The target, an NlpC/P60 domain-containing protein from Planctomycetota (the sequence may be one domain of it): MPDAKIDITDLIGKPFDLNGTGDTGWNCYNLCCEVCRRAGVEIPERQPIEDLSERSVAIEQGLCEHFINIEKPEPYCLVTFKVRPPYVTHVGVVLEDCRTFIHVMAKRNVVVERLDNLNWIKKIDGYYRYVRTPNN
The starting binder, a 90-residue minibinder: SLREEVLAAARELEQVFRESRGSPEARRRQREEALQRLIREFSSRGASSPRRKRALALFFRFLRKVKAVLAREEPPERVSELYRELRREL

Computed backbone of the complex, before any changes:
């Protein structure tokens, strides 16, 4: 069985598309779903949300329902950002090195950036590991 | 109002953490049950205004932080701090 490093190189450079699921591009959350899926984790699907207030509710609710906050980054955990404080409106996936993340924003292409990048480090809200919710 | 409902629910959860008694397992069970009940209750809420959306977002932020306290077995005083933070932000 190969160790957990996954191949995401085909994703780099793909365009942003609010409704994108791969063929035409990606939105921030659908990109996270695809990267997590490659890492063996099926996080819940979500409809695209353009309105930032509504998106913040969806992100916070999803984190609460399906994830646990972790203090340090782990390979392929989510990283969340307060791009417009106090709201959490953006999400990416931490990569195997725990120093970089992959993400996409409107009017940008999919990129890998460092967690300590000056544009991002002070906006980080937290790191989150997926936990399966018991069905009782 | 939704703000008042959120604050009342958050206070109730803070009280459960502060006042739970019994074995360590019993206290953890009581805390986890209260947390999960609130997540379920508020997950079906809609919000039609920016103010109501903000209240829900901040409440779920509070709940996810409490979930972390429980998972890390942090002292219940941490939940009291989180409750005060929520009150300040609303």
């Amino acid at each position: 069985m190969p160790d957990a490093k996954i191949d995401i190189t085909d994703l780099i450079g793909k365009p942003f598309d609010l409704n994108g699921t791969g063929d035409t591009g990606w939105n921030c959350y659908n990109l996270c779903c695809e990267v997590c899926r490659r890492a063996g984790v099926e996080i819940p699907e979500r409809q695209p949300i353009e309105d930032l207030s509504e998106r913040s509710v969806a992100i916070e609710q999803g984190l609460c329902e399906h994830f646990i906050n972790i203090e340090k980054p782990e390979p392929y955990c989510l990283v969340t950002f307060k791009v417009r404080p106090p709201y959490v409106t953006h999400v990416g996936v931490v990569l195997e090195d725990c120093r970089t993340f992959i993400h996409v924003m409107a009017k940008r292409n999919v990129v890998v950036e460092r967690l300590d990048n000056l544009n991002w480090i002070k906006k980080i809200d937290g790191y989150y590991r997926y936990v399966r919710t018991p069905n009782n | 109002s939704l703000r008042e409902e959120v604050l009342a629910a958050a206070r109730e959860l803070e009280q459960v953490f502060r006042e739970s008694r019994g074995s360590p397992e019993a206290r953890r069970r009581q805390r986890e049950e209260a947390l999960q009940r609130l997540i379920r209750e508020f997950s079906s809420r809609g919000a039609s205004s920016p103010r109501r959306k903000r209240a829900l977002a901040l409440f779920f932020r509070f709940l996810r932080k409490v979930k972390a306290v429980l998972a890390r077995e942090e002292p219940p005083e941490r939940v009291s701090e989180l409750y005060r933070e929520l009150r300040r932000e609303l």

Proteins of the NlpC/P60 family are best known as enzymes that cut bacterial cell-wall peptides. The patch of this one that matters here combines a helical stretch, L52 to H66, with the strand that follows it, F67 to N69, and nearby loops that contribute D51, E71, P86 and Y87. It is rich in acid: D51, E54, E60, E65, E71 and D125 all lie in or around it. Between the acids are greasier spots, chiefly V57, C64, I68 and the P86-Y87 loop. One basic residue, K82, sits close by.

The starting binder met this surface with its second and third helices. On helix 2, I39 packed against the target's C64 and S43 hydrogen-bonded to Q61 and E65. Helix 3 did most of the work. Its basic residues K53, R61, R64 and R72 paired with target acids, while L56, A57, F60, L63 and A71 filled in the less polar ground between them. Everything below, structures and outcomes alike, comes from computer modelling and not from experiment, so the effects are plausible but untested.

The first mutant carried S44A, in the loop just after helix 2. It was computed to be neutral, and the starting design stayed on as the template. Neither the serine nor the alanine had a steady contact with the target, so swapping a small polar side chain for a small nonpolar one probably had little to act on.

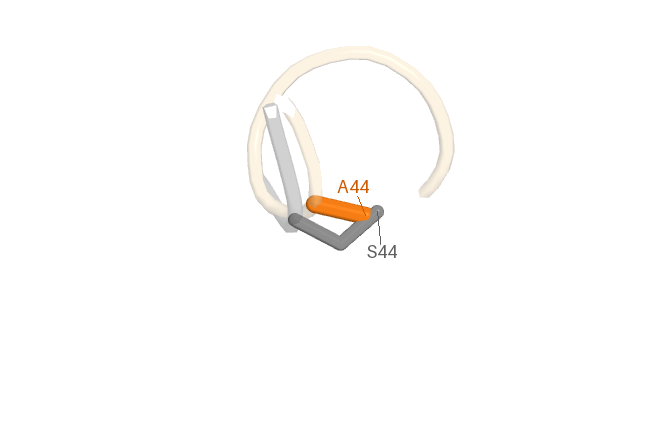
S44A in close-up, with the old side chain in gray and the new one in orange; target residues would be blue, but none is close enough to be drawn. In every panel, a dashed line is a polar contact in that particular model; the text counts only contacts that most of the models share.

Next came R54Y, near the start of helix 3. This mutant was predicted to bind better than the template, and it became the new template. The binder's R54 had packed only against the target's Y87. Y54 kept that contact and also lay against S53 and S56, although the binder's L63 lost its packing on C64. A likely reason for the gain is that an aromatic ring suits a neighbor like Y87 better than a charged arginine that has no acid to pair with.

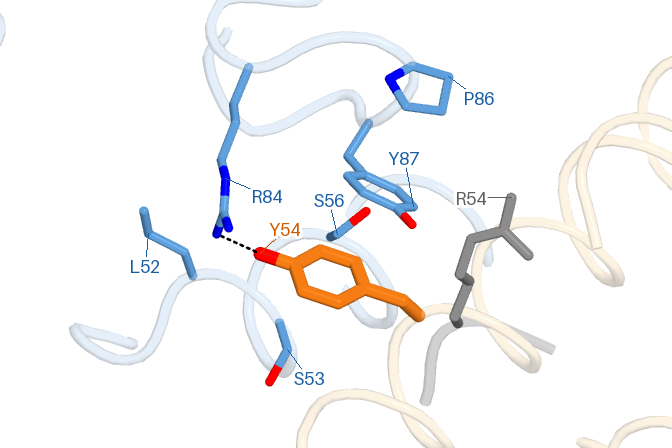
R54Y beside the target's L52, S53, S56, R84, P86 and Y87.

The third mutant changed the neighboring residue, K53->H. The modelled interface neither improved nor deteriorated to any clear degree, and the template was kept. The binder's K53 had packed on the target's S53 and E54. H53 held both contacts, touched V57 as well, and added hydrogen bonds to S53 and to the backbone of E54. Those extra polar contacts brought no visible benefit, perhaps because they only made up for the loss of lysine's full positive charge near acidic residues.

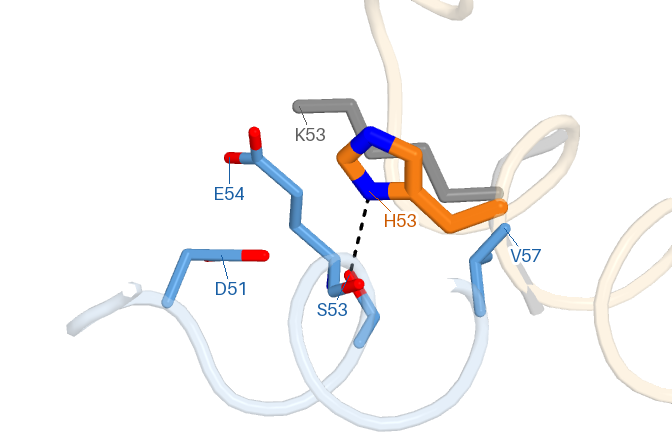
K53H beside the target's D51, S53, E54 and V57.

L63F followed, in the middle of helix 3. It was expected to reduce affinity, so the template with L63 stayed. Leucine and phenylalanine both made only a marginal contact with the target's C64, and the one other shift was at the binder's S43, whose hydrogen bond to Q61 now came from its backbone instead of its side chain. The contacts do not really explain the loss; the larger ring may simply have been a poorer fit.

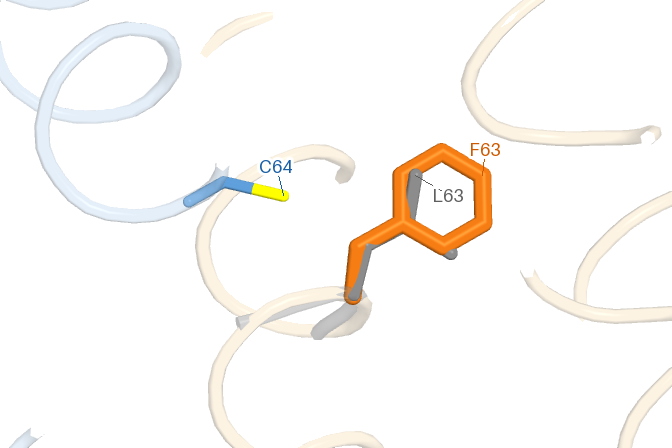
L63F beside the target's C64.

The fifth mutant carried R64S, one position further along the same helix. It was computed to be favorable and was carried forward as the template. On paper the edit gave up a great deal: R64 had formed salt bridges with E60 and D125, hydrogen-bonded to Y128, and packed on L63, C64 and Y128. S64 replaced all of that with a single hydrogen bond to the backbone of C64. Meanwhile the binder's R61, already paired with E60, picked up a salt bridge with D125 and let go of the backbone of P86. One reading is that a short side chain suited this close spot better than a long one, with R61 left to serve the acids.

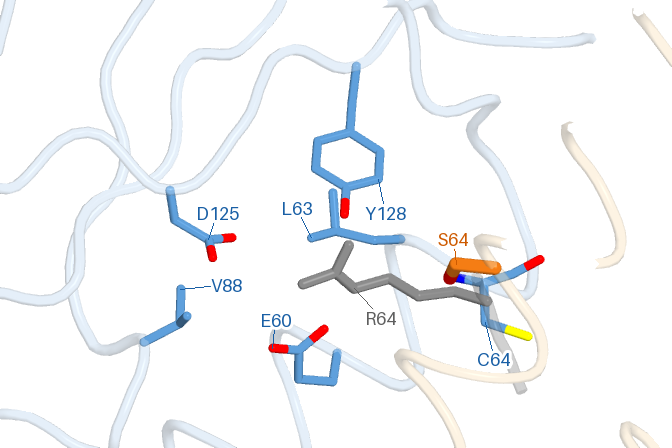
R64S beside the target's E60, L63, C64, V88, D125 and Y128.

R52G, near the beginning of helix 3, was tried next. The mutant was predicted to bind about as well as the template, which did not change. Neither residue had a steady contact with the target. Glycine often loosens a helix, but no such cost showed up here.

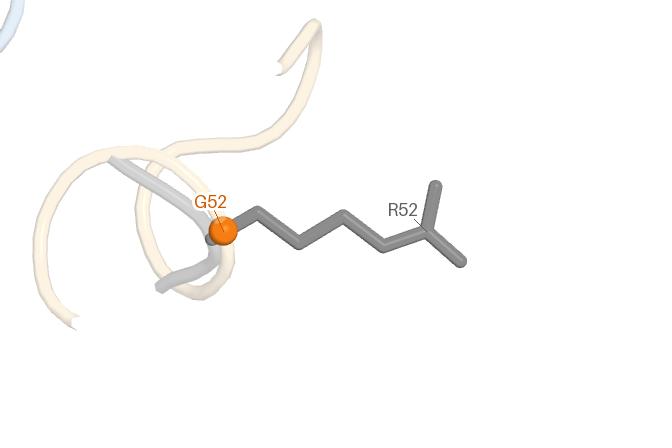
R52G in close-up, with no target residue near enough to be drawn.

K53H then came up a second time, now on a template that carried Y54 and S64. Again no real change in affinity was expected, and K53 stayed in the template. Histidine made the same new hydrogen bonds, to the target's S53 and to the backbone of E54, and kept the packing on S53, E54 and V57. The binder's A57 lost its contact with E60. The repeat suggests that this position accepts either side chain, whichever of these backgrounds it sits in.

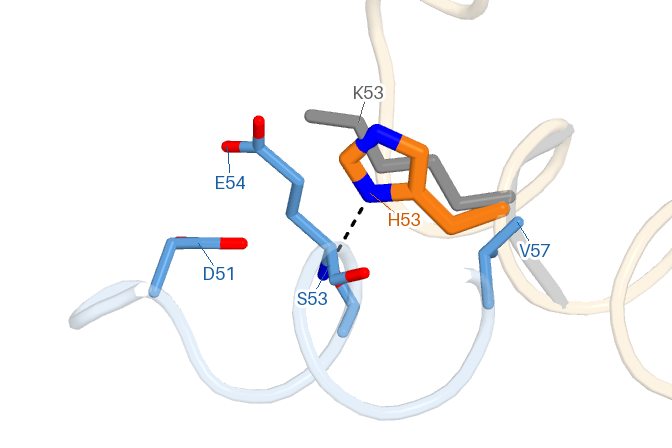
K53H on the later template, beside the target's D51, S53, E54 and V57.

In the eighth mutant the edit was R45K, in the loop after helix 2. It was computed to be neither favorable nor unfavorable, and the template was retained. Both residues are basic and neither held a steady contact with the target. Nearby, the binder's S43 lost its backbone hydrogen bond to Q61, with no clear consequence.

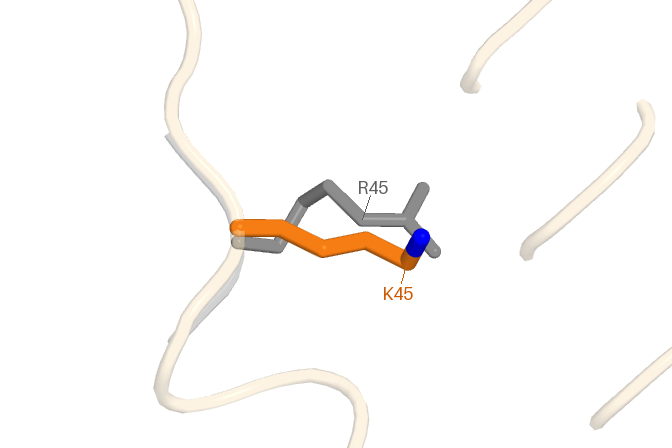
R45K in close-up, with no target residue near enough to be drawn.

The ninth mutant combined two edits, S43Q on helix 2 and R61K on helix 3. Together they were expected to enhance affinity, and the double mutant became the template. Q43 kept the contacts S43 had made, a backbone hydrogen bond to Q61 and a hydrogen bond to E65, and its longer side chain also packed on E65. K61 kept the salt bridges to E60 and D125, while the close approach of like charges between R61 and the target's K82 was gone. Either change could plausibly help, but they were modelled together, so the gain cannot be assigned to one of them.

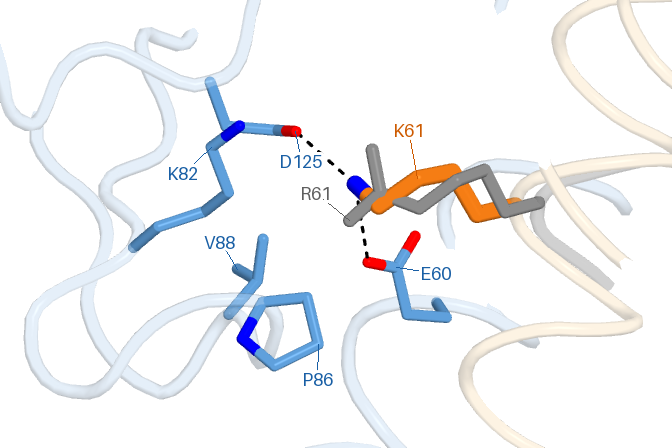
R61K, one of the pair of edits, beside the target's E60, K82, P86, V88 and D125.

Another pair came next, Q43Y and A57K. The modelled interface deteriorated badly, and the template kept Q43 and A57. Y43 held on to Q61 and E65 and packed on both. K57 still touched V57 and E60 and gained Y87 and a hydrogen bond to the backbone of P86, but lost S56. The binder's Y54 fared worst, giving up S53, S56 and Y87 for a contact with P86. It may be that the long lysine crowded Y54 out of its place, though with two edits made at once this remains a guess.

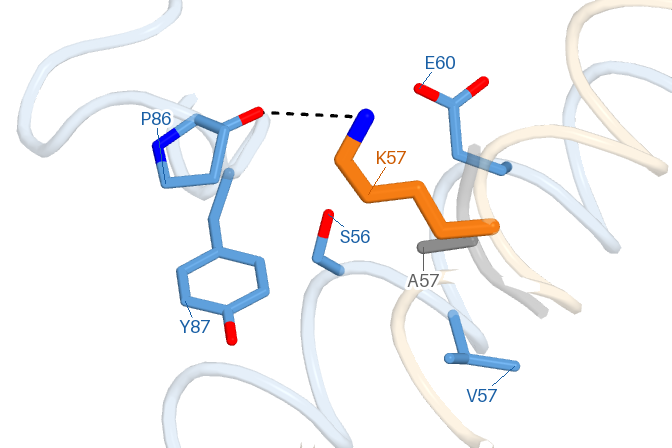
A57K, one of the pair of edits, beside the target's S56, V57, E60, P86 and Y87.

The eleventh mutant carried S64R, restoring the original arginine on a template that now had Q43 and K61. It was predicted to bind worse, and S64 stayed. R64 recovered its salt bridges with E60 and D125 and its contacts with L63, C64 and Y128. In exchange, the hydrogen bond to the backbone of C64 disappeared, as did the packing of A57 on E60, L63 on C64 and K67 on I68. This fits the earlier result at this position: the long side chain probably disturbed its neighbors more than its extra charge pairs repaid.

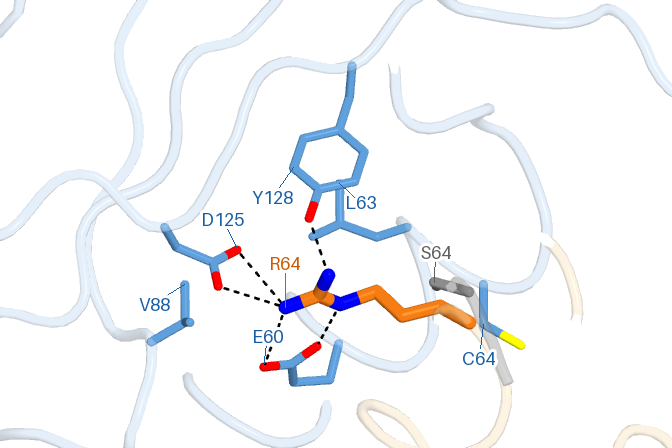
S64R beside the target's E60, L63, C64, V88, D125 and Y128.

A57D and L63F were then made together. This mutant was predicted to bind far worse, and the template was unchanged. A57 had packed on S56, V57 and E60; D57 kept none of these and sat near E65, another negative charge. F63 still packed on C64. The binder also settled in a different pose, so contacts cannot be compared one for one. Adding an acid to such an acidic surface is a likely part of the trouble, but L63F had already looked unfavorable alone, and the two effects cannot be separated here.

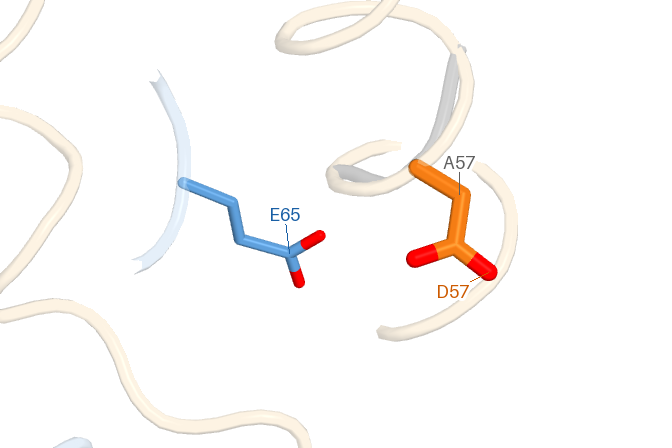
A57D, one of the pair of edits, with the old binder laid onto the new pose, beside the target's E65.

Q43R returned to helix 2 with a single edit. Its computed affinity was level with the template's, and Q43 was kept. The backbone hydrogen bond to Q61 survived, and the glutamine's hydrogen bond and packing on E65 gave way to a salt bridge with the same residue. The two ways of engaging E65 seem to be worth about the same.

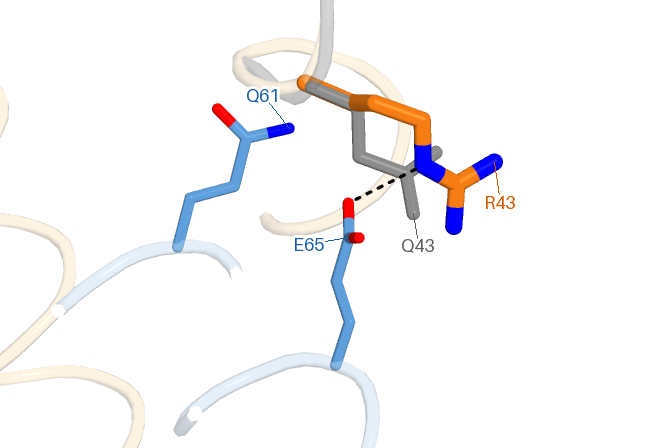
Q43R beside the target's Q61 and E65.

L82A, on helix 4, was next. It was computed to have no clear effect, and the template stood. Neither side chain had a steady contact with the target, and a new contact between the binder's E89 and P86 did not shift the outcome.

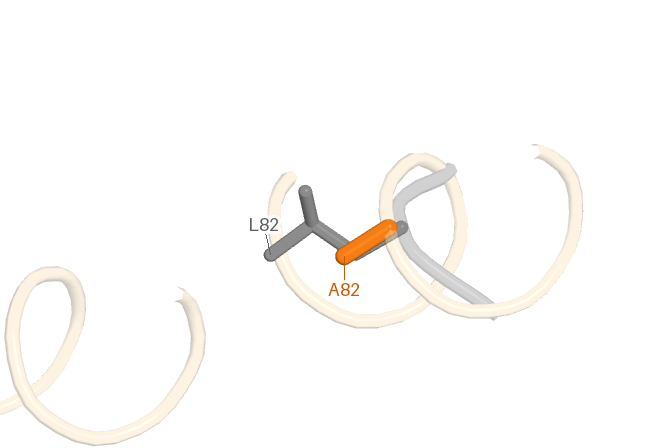
L82A in close-up, with no target residue near enough to be drawn.

The fifteenth mutant carried A71E, toward the end of helix 3. It was expected to leave affinity much as it was, and A71 remained in the template. Both residues packed on the target's I68. The added negative charge formed no listed contact with any target acid, which may be why it was tolerated.

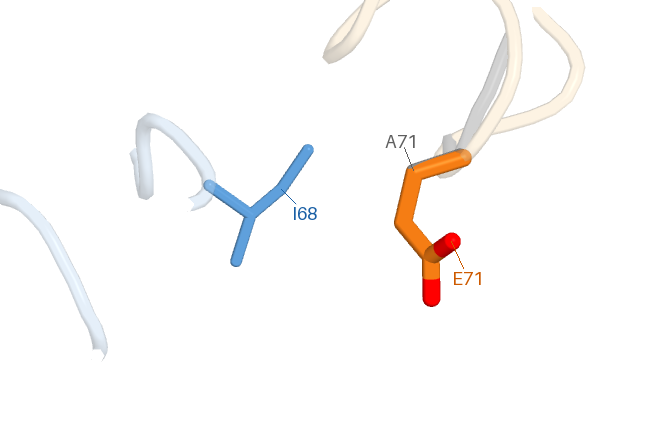
A71E beside the target's I68.

The last mutant carried S64F. It was computed to be strongly unfavorable, so the template kept S64. F64 touched far more of the target than the serine had, packing on L63, C64, F67, I68, N69 and Y128. Yet the hydrogen bond to the backbone of C64 was lost, L63 no longer packed on C64, and K67 lost both its hydrogen bond to the backbone of F67 and its packing on I68. The bulky ring probably displaced the contacts around it.

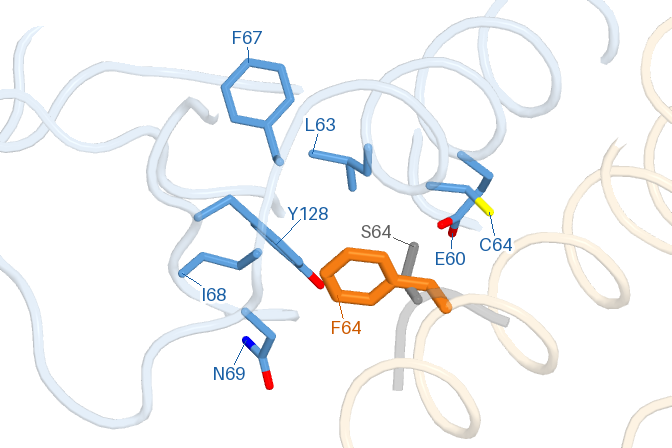
S64F beside the target's E60, L63, C64, F67, I68, N69 and Y128.

The best design was therefore the ninth mutant, which differs from the starting binder by S43Q, R54Y, R61K and R64S and is predicted to bind far better than it: SLREEVLAAARELEQVFRESRGSPEARRRQREEALQRLIREFQSRGASSPRRKYALALFFKFLSKVKAVLAREEPPERVSELYRELRREL

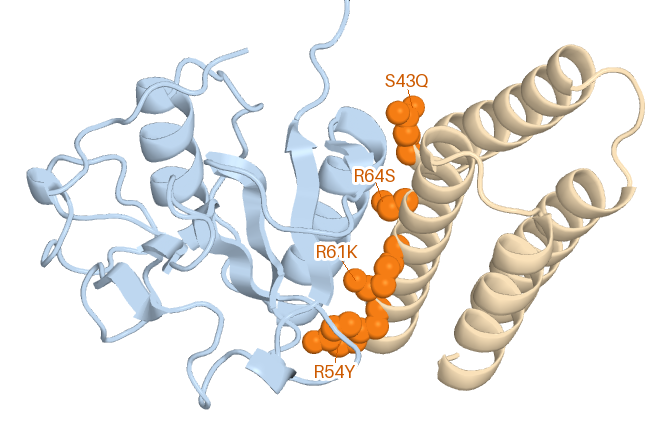
The whole final complex, with the target in pale blue, the binder in pale orange, and the side chains that differ from the start shown as orange spheres.

What does this target want from a binder? The predictions favor a helix laid along the acidic patch, with small or greasy residues at its center and basic ones placed where they can reach an acid. Position 54 favors an aromatic side chain, tyrosine, against Y87 and the serines beside it. Position 64 favors something short and polar: serine did better than arginine on two templates, and much better than phenylalanine, even though both larger residues made more contacts. Position 63 favors leucine over phenylalanine.

Position 61 appears to want a basic residue facing E60 and D125. Lysine is in the best design, but its advantage over arginine was never tested apart from S43Q. Position 43 suits a longer polar or basic side chain that can engage E65, with glutamine and arginine about equal. Position 57 probably needs to stay small, since both charged replacements went with large losses, though each came with a second edit. Position 53 takes lysine or histidine, and position 71 takes alanine or glutamate. K67 and R72, which hydrogen-bond to the backbone of the target's strand, look useful but were never varied.

What the predictions advise against is bulk in the tightly packed middle of helix 3 and, more tentatively, new negative charge at its center. Edits at positions 44, 45, 52 and 82, away from steady contact, changed little. The broader lesson is that a longer list of contacts did not mean a better predicted binder: a new side chain has to earn its place without pushing its neighbors out of theirs.